# Nanobody design against the Longibacter salinarum nucleotidyltransferase

Target sequence: MRIRDVPESDATRRLSTFTRLPANSERTESALESARSTLEDIYGDRLIRLILFGSHARGDAHADSDVDLLVVLEGSVDPYEEARRTSGVVVDAAVEQGVALSLTHLSASDWMDTTRSFVRNARRDGVEL

Starting nanobody, numbered sequentially along the chain: QVQLVESGGGLVQTGDSLRLSCAASGRTSDILVMGWFRQAPGKERELVAAINIDDDIPYYADFAKGRFTISRDNAKNMLYLRMSSLKPEDTAVYYCAAFALPDLRSIGNLKPYWGQGTQVTVSS

Co-folded model of the target and the binder:
């Protein structure tokens, strides 16, 4: 199903979880929208989930908090290779929105491994984009 | 991992110039972008200037254009910010930042690294 086949209200609803961020949220929201679009272009159907986690997802972010994204991918993941493939996303967020974006890449199979505390915490606190 | 140490801050008067320096060490070959951010008390941390390591193309916040110059010395792993025509509203802690690829031997993020900051105070 292509993204344009999703009702506008559903797409808007997913983004609306960020419209009430602290006073700096417009830059953060813009950075997240741009990052999502670019990651969808890079990965296509391989992109399984995109999850905001950390302080912004918990609602306790400060103006100087990094924005933490989890990129869940189909198939095997080499974190170094995927970080290099997506480094442009982080560069663009810094340059264009002034946002310090952090990316973590995880396979779909590792995302299912709830023995890992990172996975449990992200499933508890994360906000899917 | 990357370590960043800023220097060059201080107290200056309106209209003065000041040059900030940032020494990078550690896995510096993995750095993709370096930049300067600033934070005044009670305000959000905001971009001042950034530079893409691959092509040395600088980018500036609107308030910095025409007054500030970002540069680097790759051989010394140094980043600089020359600030001229300083105003009281430029008073802030200035932070060096580096966005770097993860360590090959550990699970890591593509993430920002921050220095400790250097205070710039501009009096009237």
């Amino acid at each position: 199903m292509r993204i344009r086949d999703v009702p506008e209200s559903d797409a808007t609803r997913r983004l609306s979880t960020f419209t009430r961020l602290p006073a700096n949220s417009e830059r953060t929201e813009s950075a997240l929208e741009s990052a999502r679009s670019t990651l969808e272009d890079i990965y296509g159907d391989r992109l399984i989930r995109l999850i905001l986690f950390g302080s912004h997802a918990r609602g306790d972010a400060h103006a100087d908090s990094d924005v933490d994204l989890l990129v869940v991918l189909e198939g095997s993941v080499d974190p170094y290779e995927e970080a290099r493939r997506t480094s442009g996303v982080v560069v663009d967020a810094a340059v264009e929105q002034g946002v310090a974006l952090s990316l973590t890449h995880l396979s779909a199979s590792d995302w299912m491994d709830t023995t890992r505390s990172f996975v449990r915490n992200a499933r508890r606190d994360g906000v899917e984009l | 991992q990357v370590q960043l140490v800023e220097s060059g801050g201080g107290l200056v008067q309106t209209g003065d110039s000041l040059r900030l320096s940032c020494a990078a060490s550690g896995r510096t070959s993995d750095i993709l972008v370096m930049g300067w951010f600033r934070q005044a008390p009670g305000k959000e941390r905001e971009l001042v200037a950034a530079i893409n390591i691959d092509d040395d193309i600088p980018y500036y916040a609107d308030f910095a254009k025409g007054r500030f110059t970002i540069s680097r010395d790759n051989a010394k792993n140094m980043l600089y910010l020359r600030m001229s025509s300083l105003k009281p509203e430029d008073t802030a802690v200035y932070y060096c930042a580096a966005f770097a690829l993860p360590d090959l031997r550990s699970i890591g993020n593509l993430k920002p690294y921050w220095g400790q900051g250097t205070q710039v105070t501009v009096s009237s």

All structures and binding outcomes here are computational predictions, and none has been measured.

## 1. Leu110Tyr/Pro112Leu

Leu110Tyr/Pro112Leu is predicted to reduce affinity sharply compared with the parent, the best design so far. In the parent's CDR3, Leu110 rests on the target's helical Ser87 and Val90 and pairs its backbone with strand residue Leu103. Binder Pro112 lies against target Asp66, Ala100 and Ser102. The variant cannot be placed reliably, perhaps because larger side chains crowd these sites, and it is dropped.

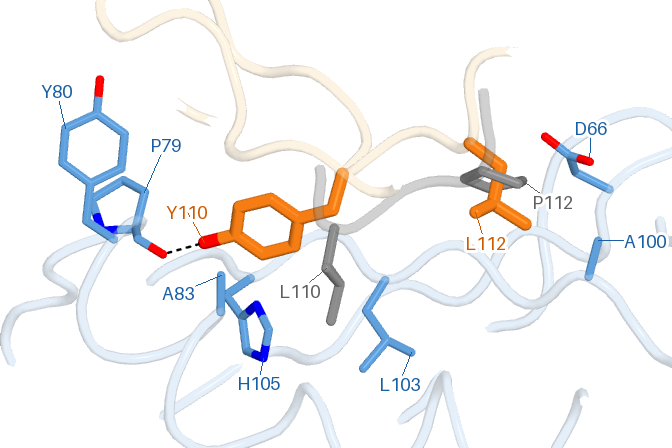
Leu110Tyr/Pro112Leu near target Asp66, Ala83, Ala100 and Leu103, with old side chains gray, new ones orange and target residues blue. Only one of the repeated predictions is pictured each time, with dashes for its possible hydrogen bonds; the description keeps to bonds found in a majority of the models.

## 2. Phe99Glu/Asn109Gly

The predicted outcome of Phe99Glu/Asn109Gly is a large loss. In the parent's CDR3, Phe99 covers target Val90 and Ala100, and Asn109 hydrogen-bonds to target Thr104. The variant has no dependable binding mode. Putting a carboxylate against nonpolar residues is a plausible cause, though the two mutations are not separated here. The parent stays.

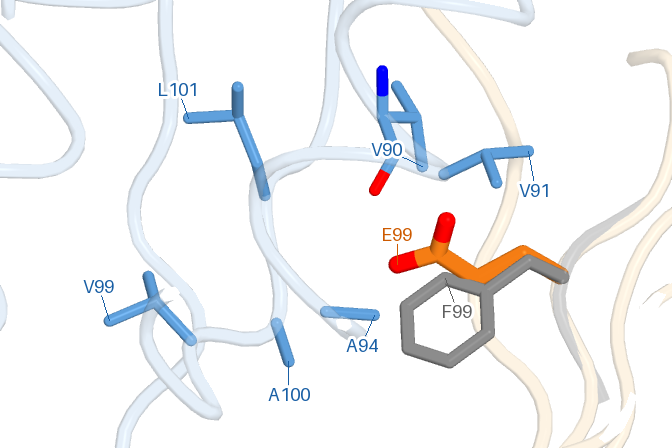
Phe99Glu, laid onto the parent's pose, with target Val90, Val91 and Ala100.

## 3. Gly108Ala/Pro112Val

The Gly108Ala/Pro112Val variant is predicted to bind worse. Binder Gly108 only grazes target Pro79 in the parent, while Pro112 sits on the target's Asp66, Ala100 and Ser102. The variant's placement is uncertain. Glycine and proline both have unusual backbone preferences, so replacing them may disturb the shape of CDR3. Neither mutation is kept.

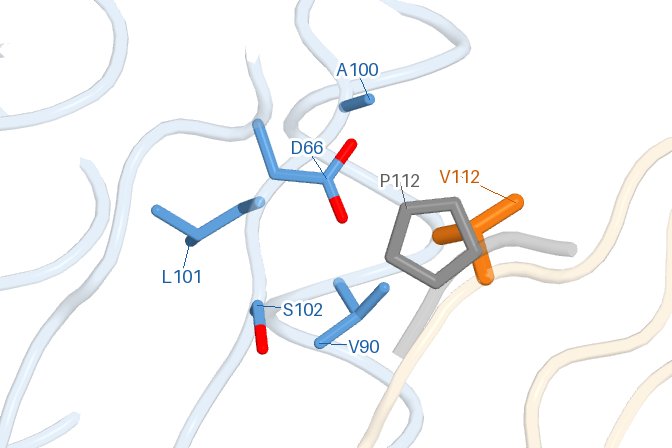
Pro112Val with target Asp66, Ala100 and Ser102.

## 4. Val33Tyr/Leu101Phe

Given Val33Tyr/Leu101Phe, the model expects greatly diminished binding. In the parent, CDR1 Val33 touches target Val91, and CDR3 Leu101 lies on target Tyr80 and Ala83. Both mutations bring aromatic rings to this helical surface, but without a trustworthy pose the contacts cannot show which is responsible. The parent is retained.

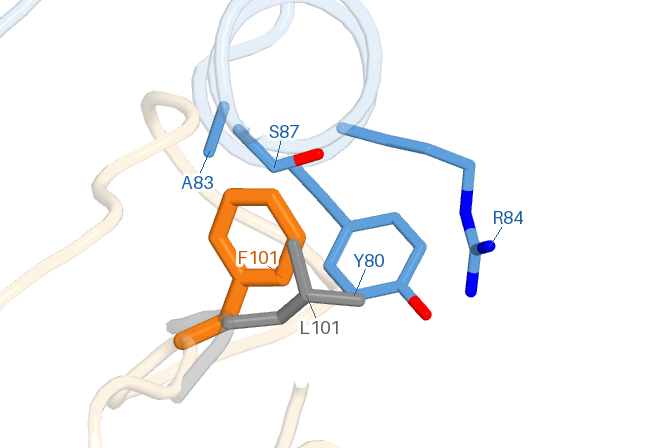
Leu101Phe, laid onto the parent's pose, with target Tyr80, Ala83, Arg84 and Ser87.

## 5. Val33Phe/Lys111Arg

Val33Phe/Lys111Arg makes the nanobody bind better in the prediction. Binder Phe33 keeps the contact with target Val91 and also reaches Val90, whereas CDR3 position 111 just brushes target Ser102 as either lysine or arginine. Wider nonpolar coverage is the likelier explanation, although it is not isolated. The contrast with round 4 could reflect tyrosine's hydroxyl or the accompanying mutation. This variant becomes the parent.

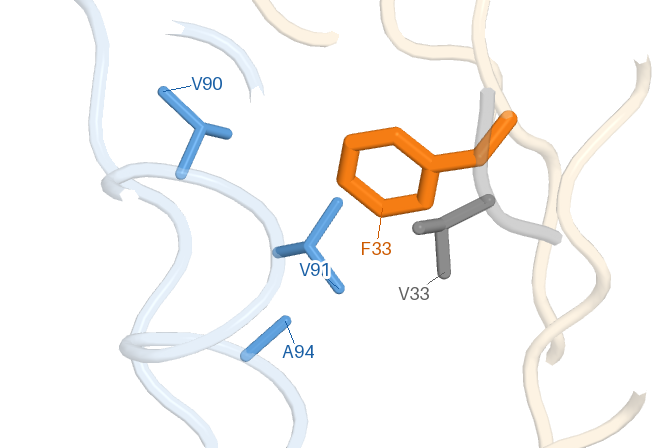
Val33Phe with target Val90, Val91 and Ala94.

## 6. Leu32Tyr/Asn109Gly

Leu32Tyr/Asn109Gly probably improves binding, according to the model. CDR1 Leu32 hardly reaches target Ala83 and Ser87, but Tyr32 settles onto Ser87 and Val91, plausibly covering the helix better. Binder Gly109 gives up the asparagine's hydrogen bond to target Ser102 and its contact with Thr104.

Nearby, binder Leu110 gains a backbone hydrogen bond to target Ser102 and packing against Leu103, and binder Phe33 trades target Val90 for Val95. Both mutations are carried forward. Since Asn109Gly is tolerated here, Phe99Glu becomes the stronger suspect in round 2.

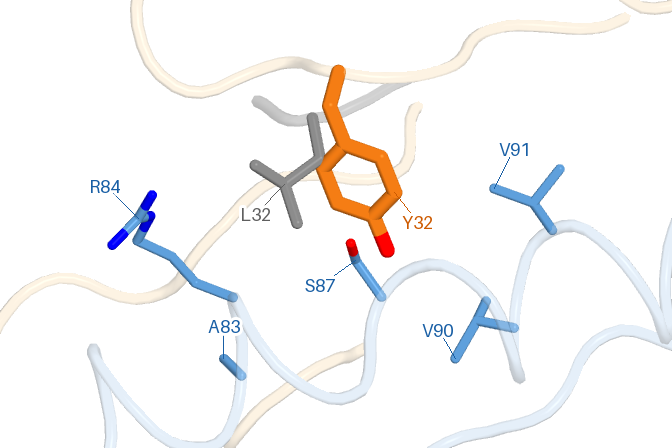
Leu32Tyr with target Ala83, Ser87 and Val91.

## 7. Gly108Leu/Gly109Phe

Gly108Leu/Gly109Phe is predicted to lower affinity relative to the parent. Both binder glycines sit loosely by the target strand. Leu108 merely skims target Thr104, while Phe109 reaches target Phe118. Binder Pro102 gains target Tyr80 and binder Arg111 forms a salt bridge with Asp66, but binder Pro112 comes off Ser102. The added contacts may not repay the loss of glycine's backbone freedom. The parent stays.

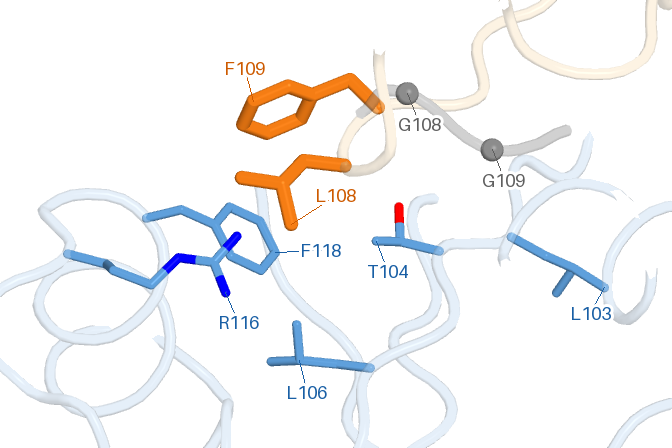
Gly108Leu/Gly109Phe with target Leu103, Thr104 and Phe118.

## 8. Phe99Met/Pro102Leu

For Phe99Met/Pro102Leu, the computed outcome is a large loss of binding. Binder Met99 still touches target Val90, but Leu102 does not hold the proline's contact with target Ala83. Binder Ile107 gains target Phe118, while binder Tyr32 and Leu101 lose Val91 and Arg84, respectively. A flexible methionine may support the interface less well than a ring, or the loop may shift with leucine at 102. The variant is discarded.

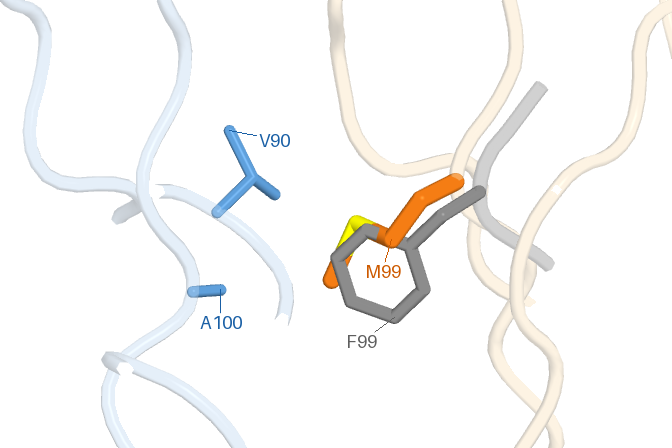
Phe99Met with target Val90 and Ala100.

## 9. Tyr32Met/Tyr59Lys

The Tyr32Met/Tyr59Lys variant binds far worse in the model. Binder Met32 keeps target Ser87 but loses Val91. In CDR2, Lys59 still lies against target Val95 but lacks the tyrosine's hydrogen bond to that residue's backbone. Other contacts rearrange, with binder Leu110 losing target Ala83 and its hydrogen bond to Ser102. Broad rings seem to suit this helix better than flexible chains, though the loss cannot be split between them. Both tyrosines stay.

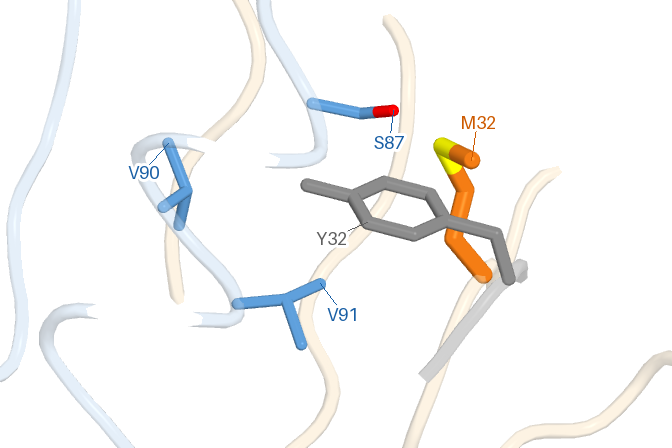
Tyr32Met with target Ser87, Val90 and Val91.

## 10. Leu101Phe/Arg111Ala

Given Leu101Phe/Arg111Ala, binding is expected to be about the same. Binder Phe101 keeps target Tyr80, Ala83 and Arg84 and adds Ser87. Binder Ala111 gives up the arginine's salt bridge with target Asp68 and hydrogen bond to Ser102, while framework Glu44 gains target Ala63. Either both mutations matter little or they offset each other. Phenylalanine can evidently fit at 101, which points toward Val33Tyr in round 4, although the parent differed then. The parent is unchanged.

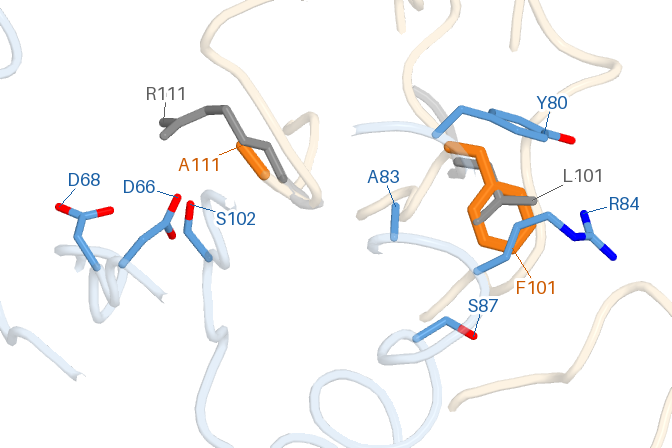
Leu101Phe/Arg111Ala with target Asp68, Tyr80, Ala83, Arg84, Ser87 and Ser102.

## 11. Gly108Arg/Leu110Phe

Gly108Arg/Leu110Phe makes the predicted binding worse. Binder Arg108 makes only glancing contact with target Thr104. Binder Phe110 retains the hydrogen bond to target Ser102 and packing on Leu103, but loses Ala83, Ser87, Val90 and the backbone pairing with Leu103. Leucine appears to fit between the target's helix and strand in a way a rigid ring does not. Neither mutation is adopted.

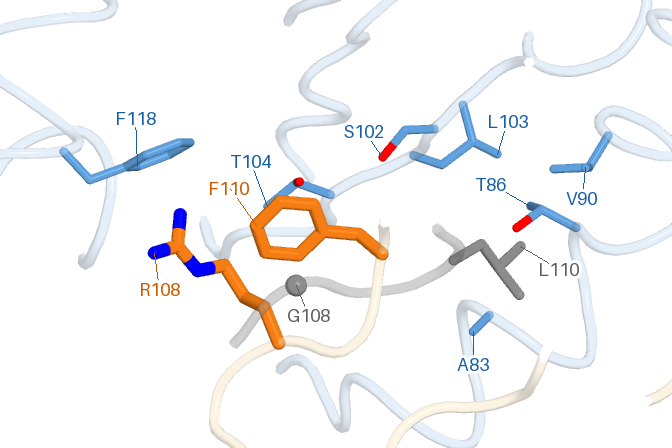
Gly108Arg/Leu110Phe with target Ala83, Val90, Ser102, Leu103 and Thr104.

## 12. Tyr59Leu/Leu110Gly

Tyr59Leu/Leu110Gly probably impairs binding, by the model's estimate. Binder Leu59 stays on target Val95 but has no hydroxyl to bond to its backbone. Binder Gly110 loses the leucine's packing and hydrogen bonds, leaving only faint contact with target Ser102 and Leu103. Together with rounds 1 and 11, this suggests that position 110 needs a medium-sized aliphatic side chain, though it never changes alone. The parent stays.

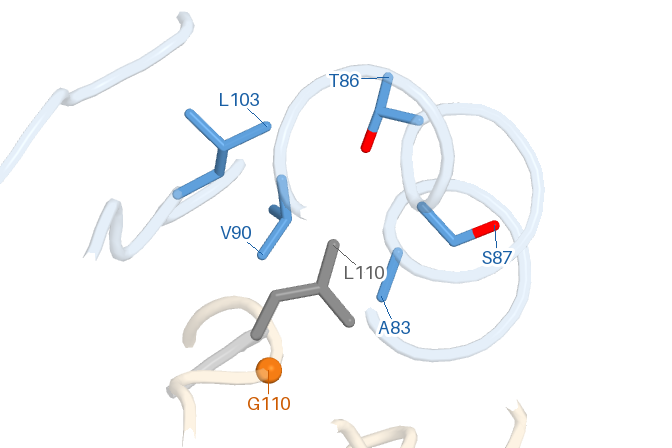
Leu110Gly with target Ala83, Ser87, Val90 and Leu103.

## 13. Pro102Val/Asp103Tyr

Pro102Val/Asp103Tyr is predicted to enhance affinity over the parent. Binder Val102 loses the proline's contact with target Ala83. Binder Asp103 had no stable partner, whereas Tyr103 lies on target Pro79, a commonly favorable pairing of rings.

Elsewhere, binder Gly108 forms a backbone hydrogen bond with target His105, Ile107 reaches target Phe118, and framework Phe37 meets target Gly98. Binder Phe33 and Leu101 let go of target Val95 and Arg84, respectively. The gain may come from the new ring, a resettled CDR3 or both. Losing Pro102 is tolerated here, which casts more suspicion on Phe99Met in round 8. This variant becomes the parent.

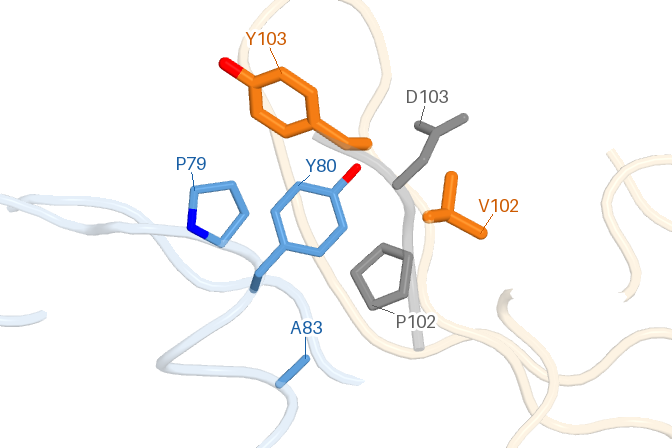
Pro102Val/Asp103Tyr with target Pro79, Tyr80 and Ala83.

## 14. Asn52Arg/Tyr103Asp

The modelled outcome of Asn52Arg/Tyr103Asp is a loss. CDR2 Asn52 lightly touches target Val91, and Arg52 finds no lasting partner. Restoring the binder's Asp103 removes the contact with target Pro79, although binder Phe33 gains Ala94. This supports a role for Tyr103, but the arginine may contribute to the loss. The parent is retained.

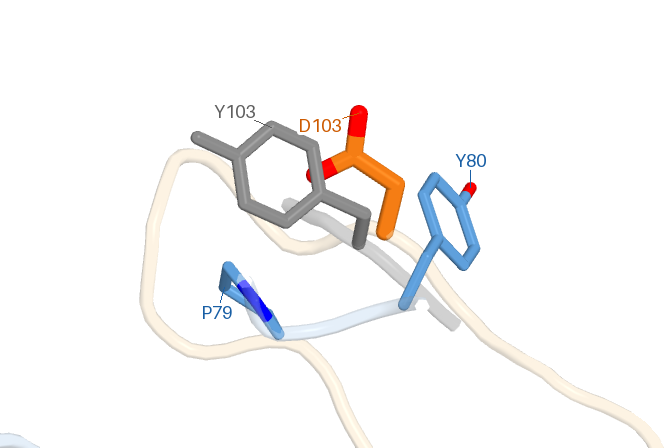
Tyr103Asp with target Pro79 and Tyr80.

## 15. Gly108Thr/Arg111Leu

The Gly108Thr/Arg111Leu variant is predicted to bind much worse. Binder Thr108 touches target Pro79 but loses the glycine's backbone hydrogen bond with His105. Binder Leu111 loses the arginine's hydrogen bond to target Thr104, and binder Pro112 slips off Ala100. Since removing Arg111 cost no net binding in round 10, and every variant replacing Gly108 scores below its parent, the glycine is the likelier sensitive site. The variant is dropped.

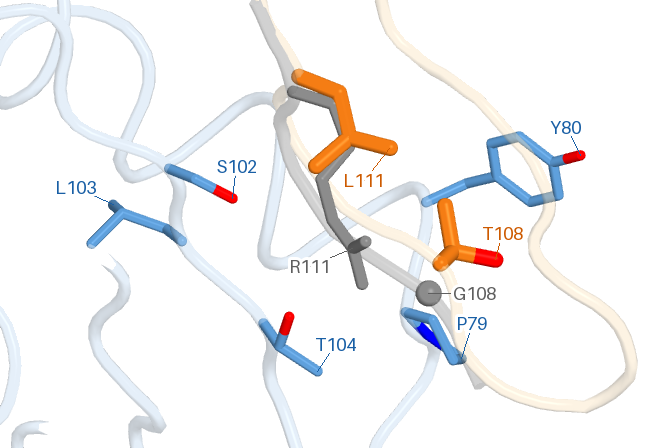
Gly108Thr/Arg111Leu with target Pro79, Ser102, Leu103 and Thr104.

## Final design

The best design comes from round 13 and carries Leu32Tyr/Val33Phe/Pro102Val/Asp103Tyr/Asn109Gly/Lys111Arg. It is predicted to bind far better than the starting nanobody, with a confidently modelled interface.

Final sequence: QVQLVESGGGLVQTGDSLRLSCAASGRTSDIYFMGWFRQAPGKERELVAAINIDDDIPYYADFAKGRFTISRDNAKNMLYLRMSSLKPEDTAVYYCAAFALVYLRSIGGLRPYWGQGTQVTVSS

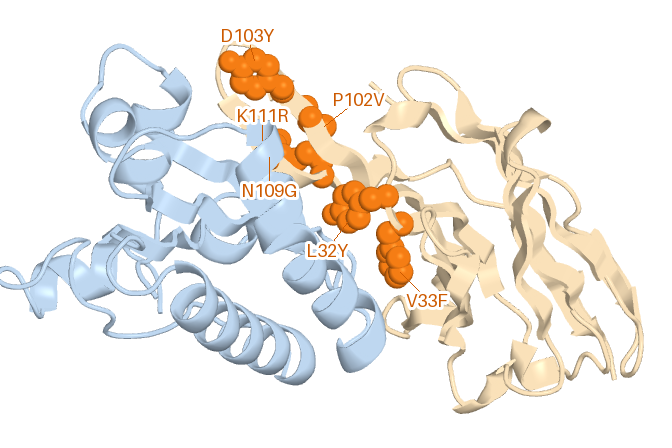
The final complex, with the target pale blue, the binder pale orange and side chains that differ from the start as orange spheres.

## What the predictions favor

On the target's helical surface, the predictions favor aromatic binder side chains: Tyr32 and Phe33 around target Val91, Tyr59 on Val95, Phe99 over Val90 and Ala100, and Tyr103 on Pro79. Binder position 101 accepts leucine or phenylalanine against target Tyr80 and Ala83.

Along the target strand, they favor close backbone contact. Binder Leu110 bridges helix and strand and pairs with target Leu103, Gly108 bonds to His105, and Pro112 lies on Ala100 and Ser102. Binder position 111 appears less demanding. Framework Glu44, Arg45 and Trp114 supply polar contacts to target Arg27, Asp64 and Asp66, but are never mutated, so their importance is untested.

The predictions argue against replacing the binder's Gly108 or Pro112, putting an aromatic or glycine at 110, adding a hydroxyl to Phe33, and swapping the rings at 32, 59, 99 or 103 for charged or aliphatic side chains. Every round changes two positions, so these preferences are inferred from pairs of mutations.